Minibinder mutations against a Paracoccaceae thioredoxin family protein

The starting design is a 75-residue minibinder whose two helices lie along a largely hydrophobic helical stretch of its target, a thioredoxin family protein from Paracoccaceae. All structures and outcomes here are computed predictions, so real binding may differ.

Target sequence: MAKSRKSKKSTKQRKAEQAARAASGATRRSFMAYLPYILGGVVLAAGLGFWGVQSVQAHFAEQDTSIVGQGTPTIVQVHDVTCSSCVNLQRETRAALAALDEGEIHYRVANLTTEEGLAFASKYGASYTTLLLFDGDGTLSRRITGETPRSRLREVFLAHVSGDSE

Starting design: SPVERNFYIWIIIHFIIGIYAYLKLKELEEEYKEAGGDEEKKKEKEKQIIVAKLFIKLDISLLTIPITLHIILQQ

Folding the sequences together gives this model.
């Protein structure tokens, strides 16, 4: 009689193989359940990092006063972030500038906590809470000291831009 | 500006991801209830529910970072 050619696997060996298959399948399914969270977290972190770097770079670019006198009227605020009247003036200034086209006038910040900002402010004898209005050729035409409401600033800025156009 | 445009894009993306994660959490909670007496499936779904809840909490917490940075950098 022909002997069975099938390799006889022990019951223990078959159970171990079945458990290994089940464990591998369960691990893969568990990993797939978490993959969207890992990908979502990476996308959020990368985008936040990119936007954060871009935002910081734009903030420091706003502190570049070297563009004064390069063809476009420029408002330079003499500013310190620890000074509440400076922060209030800046808020009103940004609100007033929102009503103007970005190509008509530039806004820059002479940050008093930096060597460059302090030197710029000293050059024009300006202190905290001051707006220096330059025309396109770099001539200081007007200075505004103290907290000023956005409605008044808007009038002054429009007049400044119009005067340079003549 | 590109910075301001990217700020709003990130707020929208955060909101969409939060909605998706919330909907996934509700789906997992239904699957947990439907598992009945299958203890192995219940434990697996319970782990996934915990992770989904933690992700939603993290997503909401991280939403404040770009808003706060935007406000600070305007000063």

The binder's first helix runs from target Ser55 back to Val43, and its second from target Ala33 to His59, with the C-terminal end reaching target His79 and Arg94. Each step mutates the baseline, meaning the best design so far, and is compared with it.

Step 1 is p.Asn6Ile + p.Phe7Trp + p.Lys47Glu. Binder Asn6 hydrogen-bonds to target Gln54, Phe7 rests on target Trp51, and Lys47 grazes target Tyr34. Basically, the trio pushes predicted binding sharply downward, and no reliable pose emerges. Isoleucine cannot make the side-chain hydrogen bond and tryptophan may crowd its neighbor, but the effects cannot be separated.

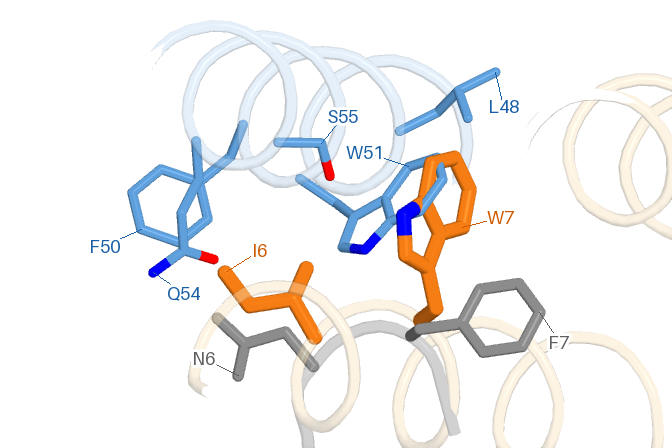
Binder p.Asn6Ile + p.Phe7Trp laid onto the baseline pose near target Trp51 and Gln54, with old side chains gray, new ones orange and target residues blue. In every panel, a dashed line is a polar contact in that particular model; the text counts only contacts that most of the models share.

Step 2 is p.Val51Trp + p.Ile65Phe + p.Gln74Ser. Binder Val51 sits against target Tyr34 and Tyr37, Ile65 brushes target Leu48, and the Gln74 contact is a backbone hydrogen bond with target Arg94. In the modelled complex, this variant is predicted to bind less favorably than the baseline. Its placement is uncertain, though two larger aromatic side chains may be hard to accommodate.

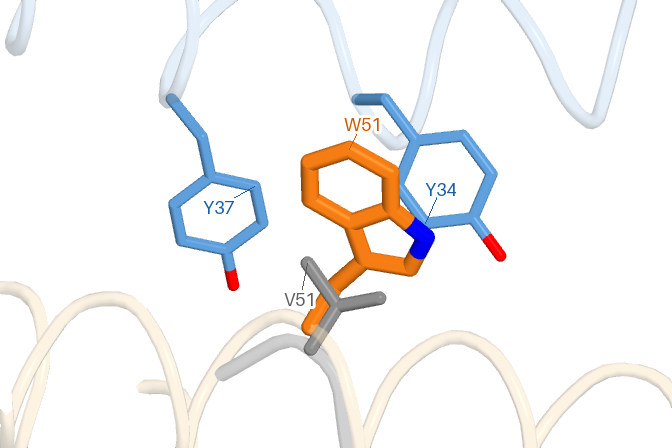
Binder p.Val51Trp laid onto the baseline pose beside target Tyr34 and Tyr37.

Step 3 is p.Leu73Phe, near the end of the second helix, where leucine lies against target Ser55 and His59. Looking at this mutation, the predicted binding verdict is unfavorable. There is no dependable pose to inspect, but both residues are hydrophobic, so the ring's size or flat shape is the likelier problem.

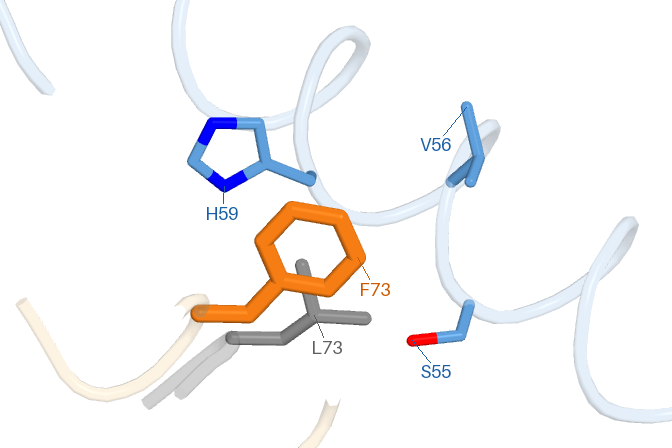
Binder p.Leu73Phe with target Ser55, Val56 and His59.

Step 4 is p.Pro2Arg + p.Phe7Val + p.Gln75Trp. Binder Pro2 skims target Gln54, Phe7 leans on target Trp51, and Gln75 has a backbone hydrogen bond with target His79. Together, the changes greatly decrease the binder's predicted affinity and leave its position unresolved. Valine may be too short to reach the target tryptophan, although either accompanying mutation could be responsible.

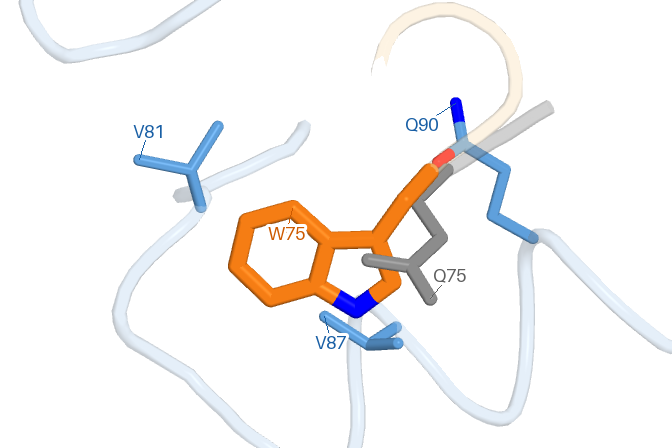
Binder p.Gln75Trp with target Val81, Val87 and Gln90.

Step 5 is p.Gln75Ile alone, at the terminal residue that bonds to target His79. It is expected to make the design a looser binder than the baseline, and the model finds no convincing pose. A backbone hydrogen bond should not require glutamine, so the original contact does not explain the loss.

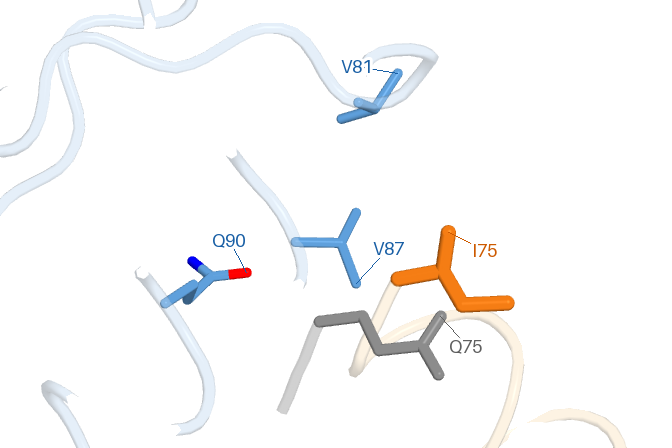
Binder p.Gln75Ile with target Val81, Val87 and Gln90.

Step 6 is p.Val3Ile + p.Phe7Met + p.Lys24Asn. Binder Val3 touches target Gln54 and Ser55 and has a backbone hydrogen bond with target Trp51. Phe7 also meets that tryptophan, while Lys24 only just reaches target Tyr37. The set leaves the design about an equally good binder in prediction, so the baseline stays.

Binder Ile3 and Met7 keep their predecessors' contacts, probably because they offer similar hydrophobic surfaces. Asn24 hydrogen-bonds to target Tyr37, while binder Phe55 and Gln74 gain packing on target Gly40 and Arg94, respectively. These additions bring no clear net benefit.

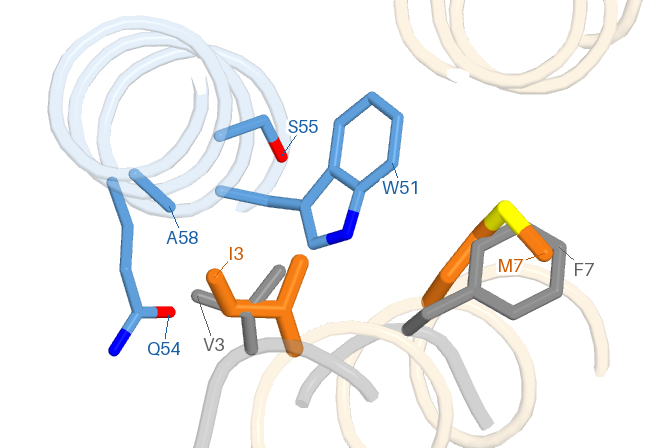
Binder p.Val3Ile + p.Phe7Met with target Trp51, Gln54 and Ser55.

Step 7 is p.His14Leu, where the first helix presses a histidine against target Leu44. Basically, it pushes predicted binding downward, with no trustworthy pose. Leucine would seem a natural partner for another leucine, so hydrophobic matching does not explain this. The histidine's shape or polarity may matter.

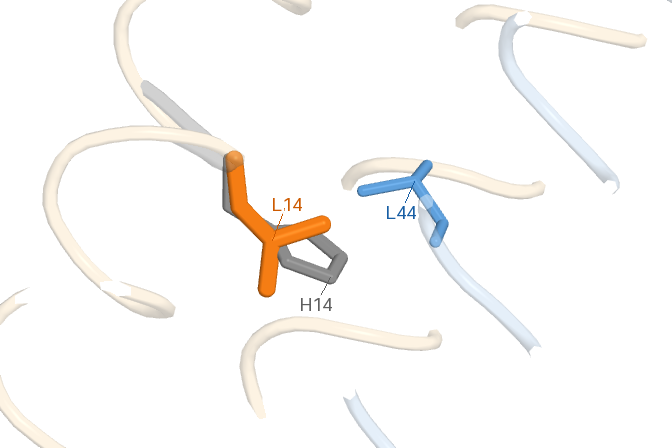
Binder p.His14Leu laid onto the baseline pose next to target Leu44.

Step 8 is p.Leu69Asn, replacing a second-helix leucine that lies on target Trp51. In the modelled complex, the variant is predicted to bind far less favorably than the baseline. No pose is well supported, but a small polar amide is probably a poor substitute for leucine against the broad indole ring.

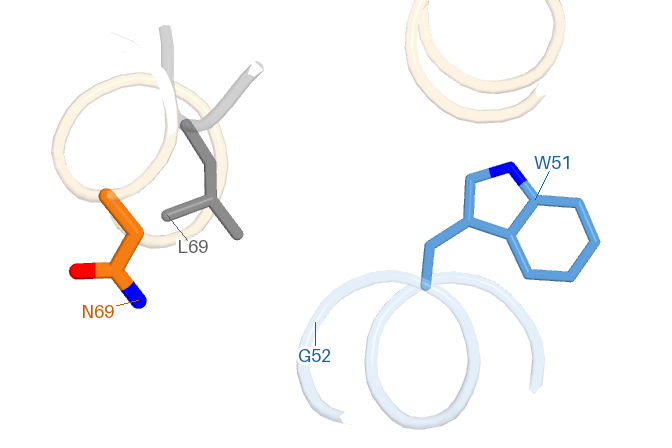
Binder p.Leu69Asn with target Trp51 and Gly52.

Step 9 is p.Gln48Gly + p.Leu69Asn + p.Gln75Val. Binder Gln48 contacts target Ala33 and Tyr34, Leu69 covers target Trp51, and Gln75 bonds to target His79. Looking at this combination, the predicted verdict is strongly unfavorable, and the binder has no settled placement. Since p.Leu69Asn causes a large drop alone, this says little about the other two.

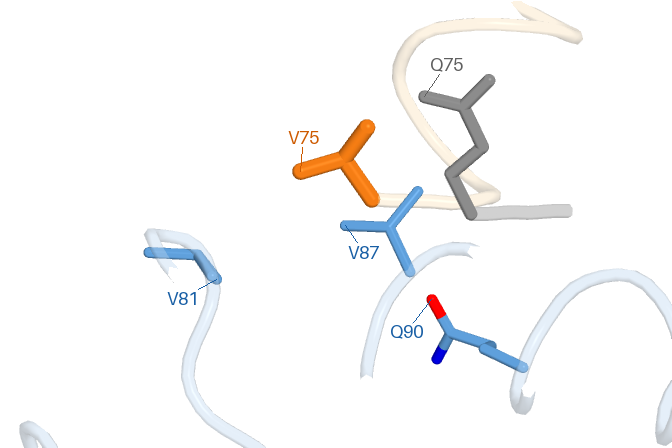
Binder p.Gln75Val with target Val81, Val87 and Gln90.

Step 10 is p.Asp59Tyr + p.Ile65Leu + p.Leu69Val. Binder Asp59 and Ile65 make glancing contact with target Leu44 and Leu48, respectively, and Leu69 meets target Trp51. These changes greatly decrease computed affinity and give no credible pose. Valine keeps position 69 hydrophobic but shortens its reach, a possible cause that this step does not isolate.

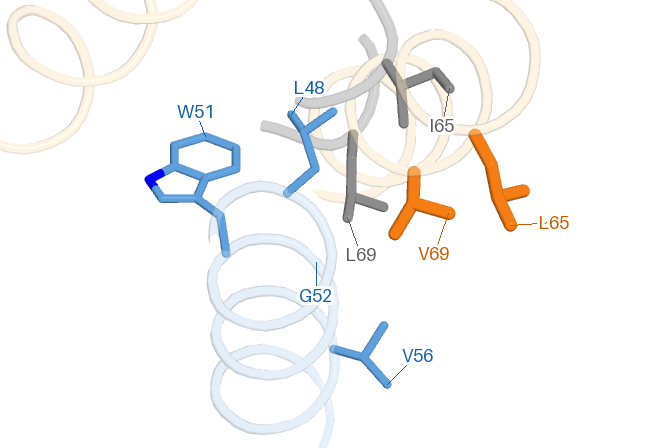
Binder p.Leu69Val + p.Ile65Leu with target Leu48, Trp51, Gly52 and Val56.

Step 11 is p.Trp10Thr + p.Phe55Ile + p.Asp59Val. Binder Trp10 spans target Val43, Leu44, Gly47 and Trp51 and hydrogen-bonds to the glycine's backbone. Phe55 lies on target Tyr37, and Asp59 grazes target Leu44. The set is expected to make a much looser binder, whose pose is uncertain. All three replacements branch at the beta carbon, which helices tend to disfavor, and two remove aromatic surface. Either could contribute.

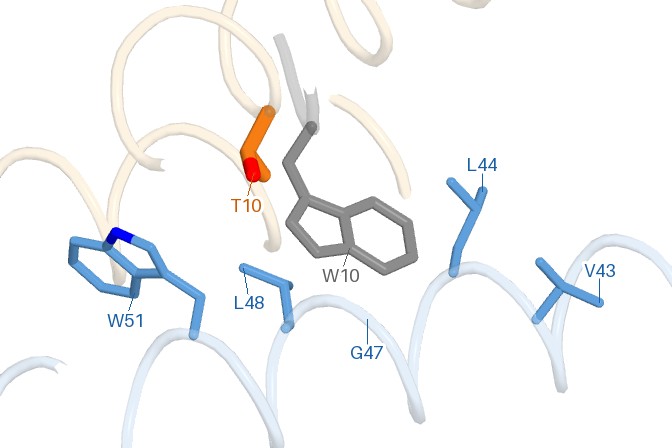
Binder p.Trp10Thr with target Val43, Leu44, Gly47, Leu48 and Trp51.

Step 12 is p.Val3Ser, where valine nestles against target Gln54 and Ser55 and has its backbone bond with Trp51. It leaves the design a much weaker predicted binder, lacking a reliable pose. Serine could keep a backbone bond, so lost nonpolar packing is the likelier cause, consistent with isoleucine being tolerated in step 6.

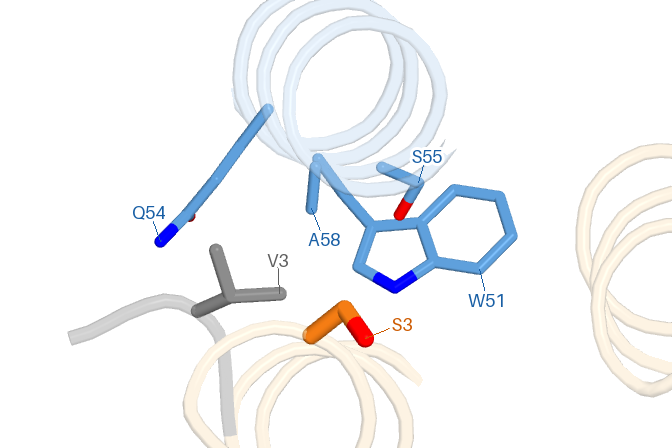
Binder p.Val3Ser with target Trp51, Gln54 and Ser55.

Step 13 is p.Val3Leu + p.Phe55Val + p.Leu69Phe. Binder Val3 adjoins target Trp51, Gln54 and Ser55, Phe55 meets target Tyr37, and Leu69 meets target Trp51. Basically, the three push predicted binding steeply downward, and the pose is unresolved. Every position stays hydrophobic, which suggests that shape matters too, though no single mutation can be blamed.

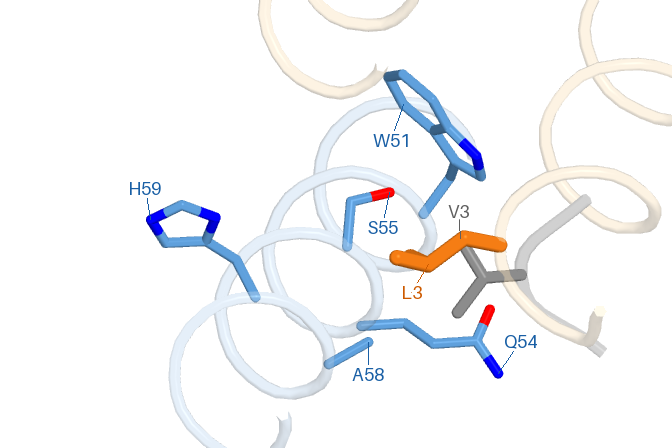
Binder p.Val3Leu laid onto the baseline pose near target Trp51, Gln54 and Ser55.

Step 14 is p.Trp10Leu alone, replacing the tryptophan that covers target Val43, Leu44, Gly47 and Trp51 and bonds to the Gly47 backbone. In the modelled complex, this variant is predicted to bind far more favorably, and it becomes the baseline.

Binder Leu10 packs against target Gly47, Leu48 and Trp51, without the hydrogen bond. Elsewhere, binder Leu73 gains target Val56, and Gln74 loses its backbone bond with target Arg94. Glycine leaves a shallow hollow on a helix, and leucine may fill this one while letting the helices seat better than tryptophan does. Threonine, tried in step 11 with other changes, is shorter and more polar.

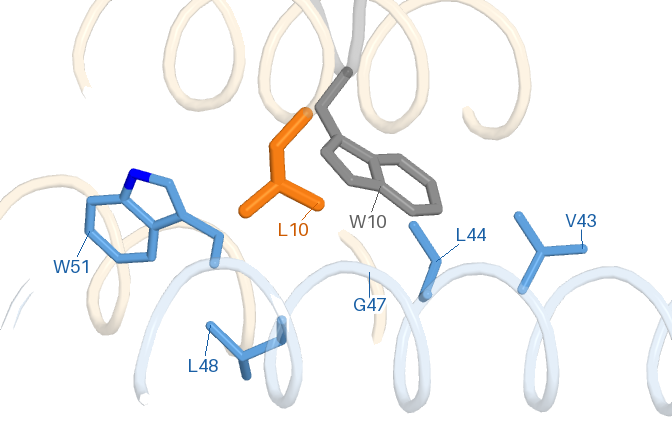
Binder p.Trp10Leu with target Val43, Leu44, Gly47, Leu48 and Trp51.

Step 15 adds p.Ala52Ser + p.Leu54Ile + p.Pro66Gln to the baseline carrying Leu10. Binder Ala52 brushes target Tyr37, Leu54 has no consistent target contact, and Pro66 sits against target Leu48 and Trp51. Looking at this set, the predicted verdict is favorable, and all three are kept.

Binder Ser52 both packs against and hydrogen-bonds to target Tyr37, Gln66 retains the proline's partners, and Ile54 still has no regular contact. Binder Phe55 gains target Gly40, and Asp59 and Leu62 now pack on target Leu44. Binder Leu10 loses target Trp51, and Ile65 loses target Leu48. The new hydrogen bond may help, as may removing a proline from a helix, but their shares are unknown.

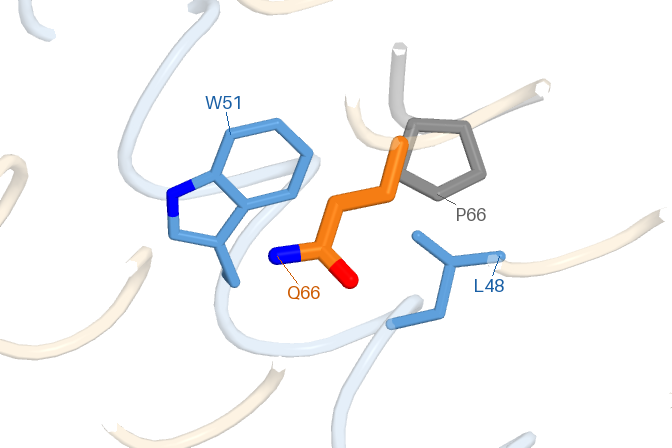
Binder p.Pro66Gln with target Leu48 and Trp51.

The best design overall is p.Trp10Leu + p.Ala52Ser + p.Leu54Ile + p.Pro66Gln. It is predicted to bind far better than the start, with a confidently modelled interface in which binder Gln74 again bonds to target Arg94.

Final design: SPVERNFYILIIIHFIIGIYAYLKLKELEEEYKEAGGDEEKKKEKEKQIIVSKIFIKLDISLLTIQITLHIILQQ

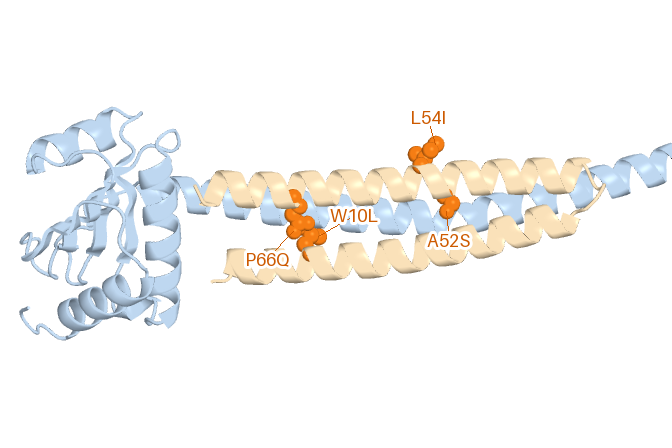
The whole final complex, with the target pale blue, the binder pale orange and side chains that differ from the start as orange spheres.

The predictions favor a closely fitted, mostly hydrophobic face along the target helix. Target Trp51 is the hub, surrounded by binder Val3, Phe7, Gln66, Leu69 and His70. The clearest preferences are leucine at binder position 10, over target Gly47 and Leu48, leucine at 69 and 73, and valine at 3. Isoleucine at 3 and methionine at 7 appear tolerated together. Binder His14 is worth keeping against target Leu44, alongside Ile17 and Leu62.

At the edges, the favored design meets target Tyr37 with binder Val51, Phe55 and a small hydroxyl side chain at 52, and target Gln54 with the amide of Asn6, though none of these is tested alone. The predictions argue against small polar residues at binder positions 3 and 69, bulky rings at 10 and 73, and assuming that more hydrophobicity helps at 14 or 75. Fit appears to matter more than side-chain size or extra contacts.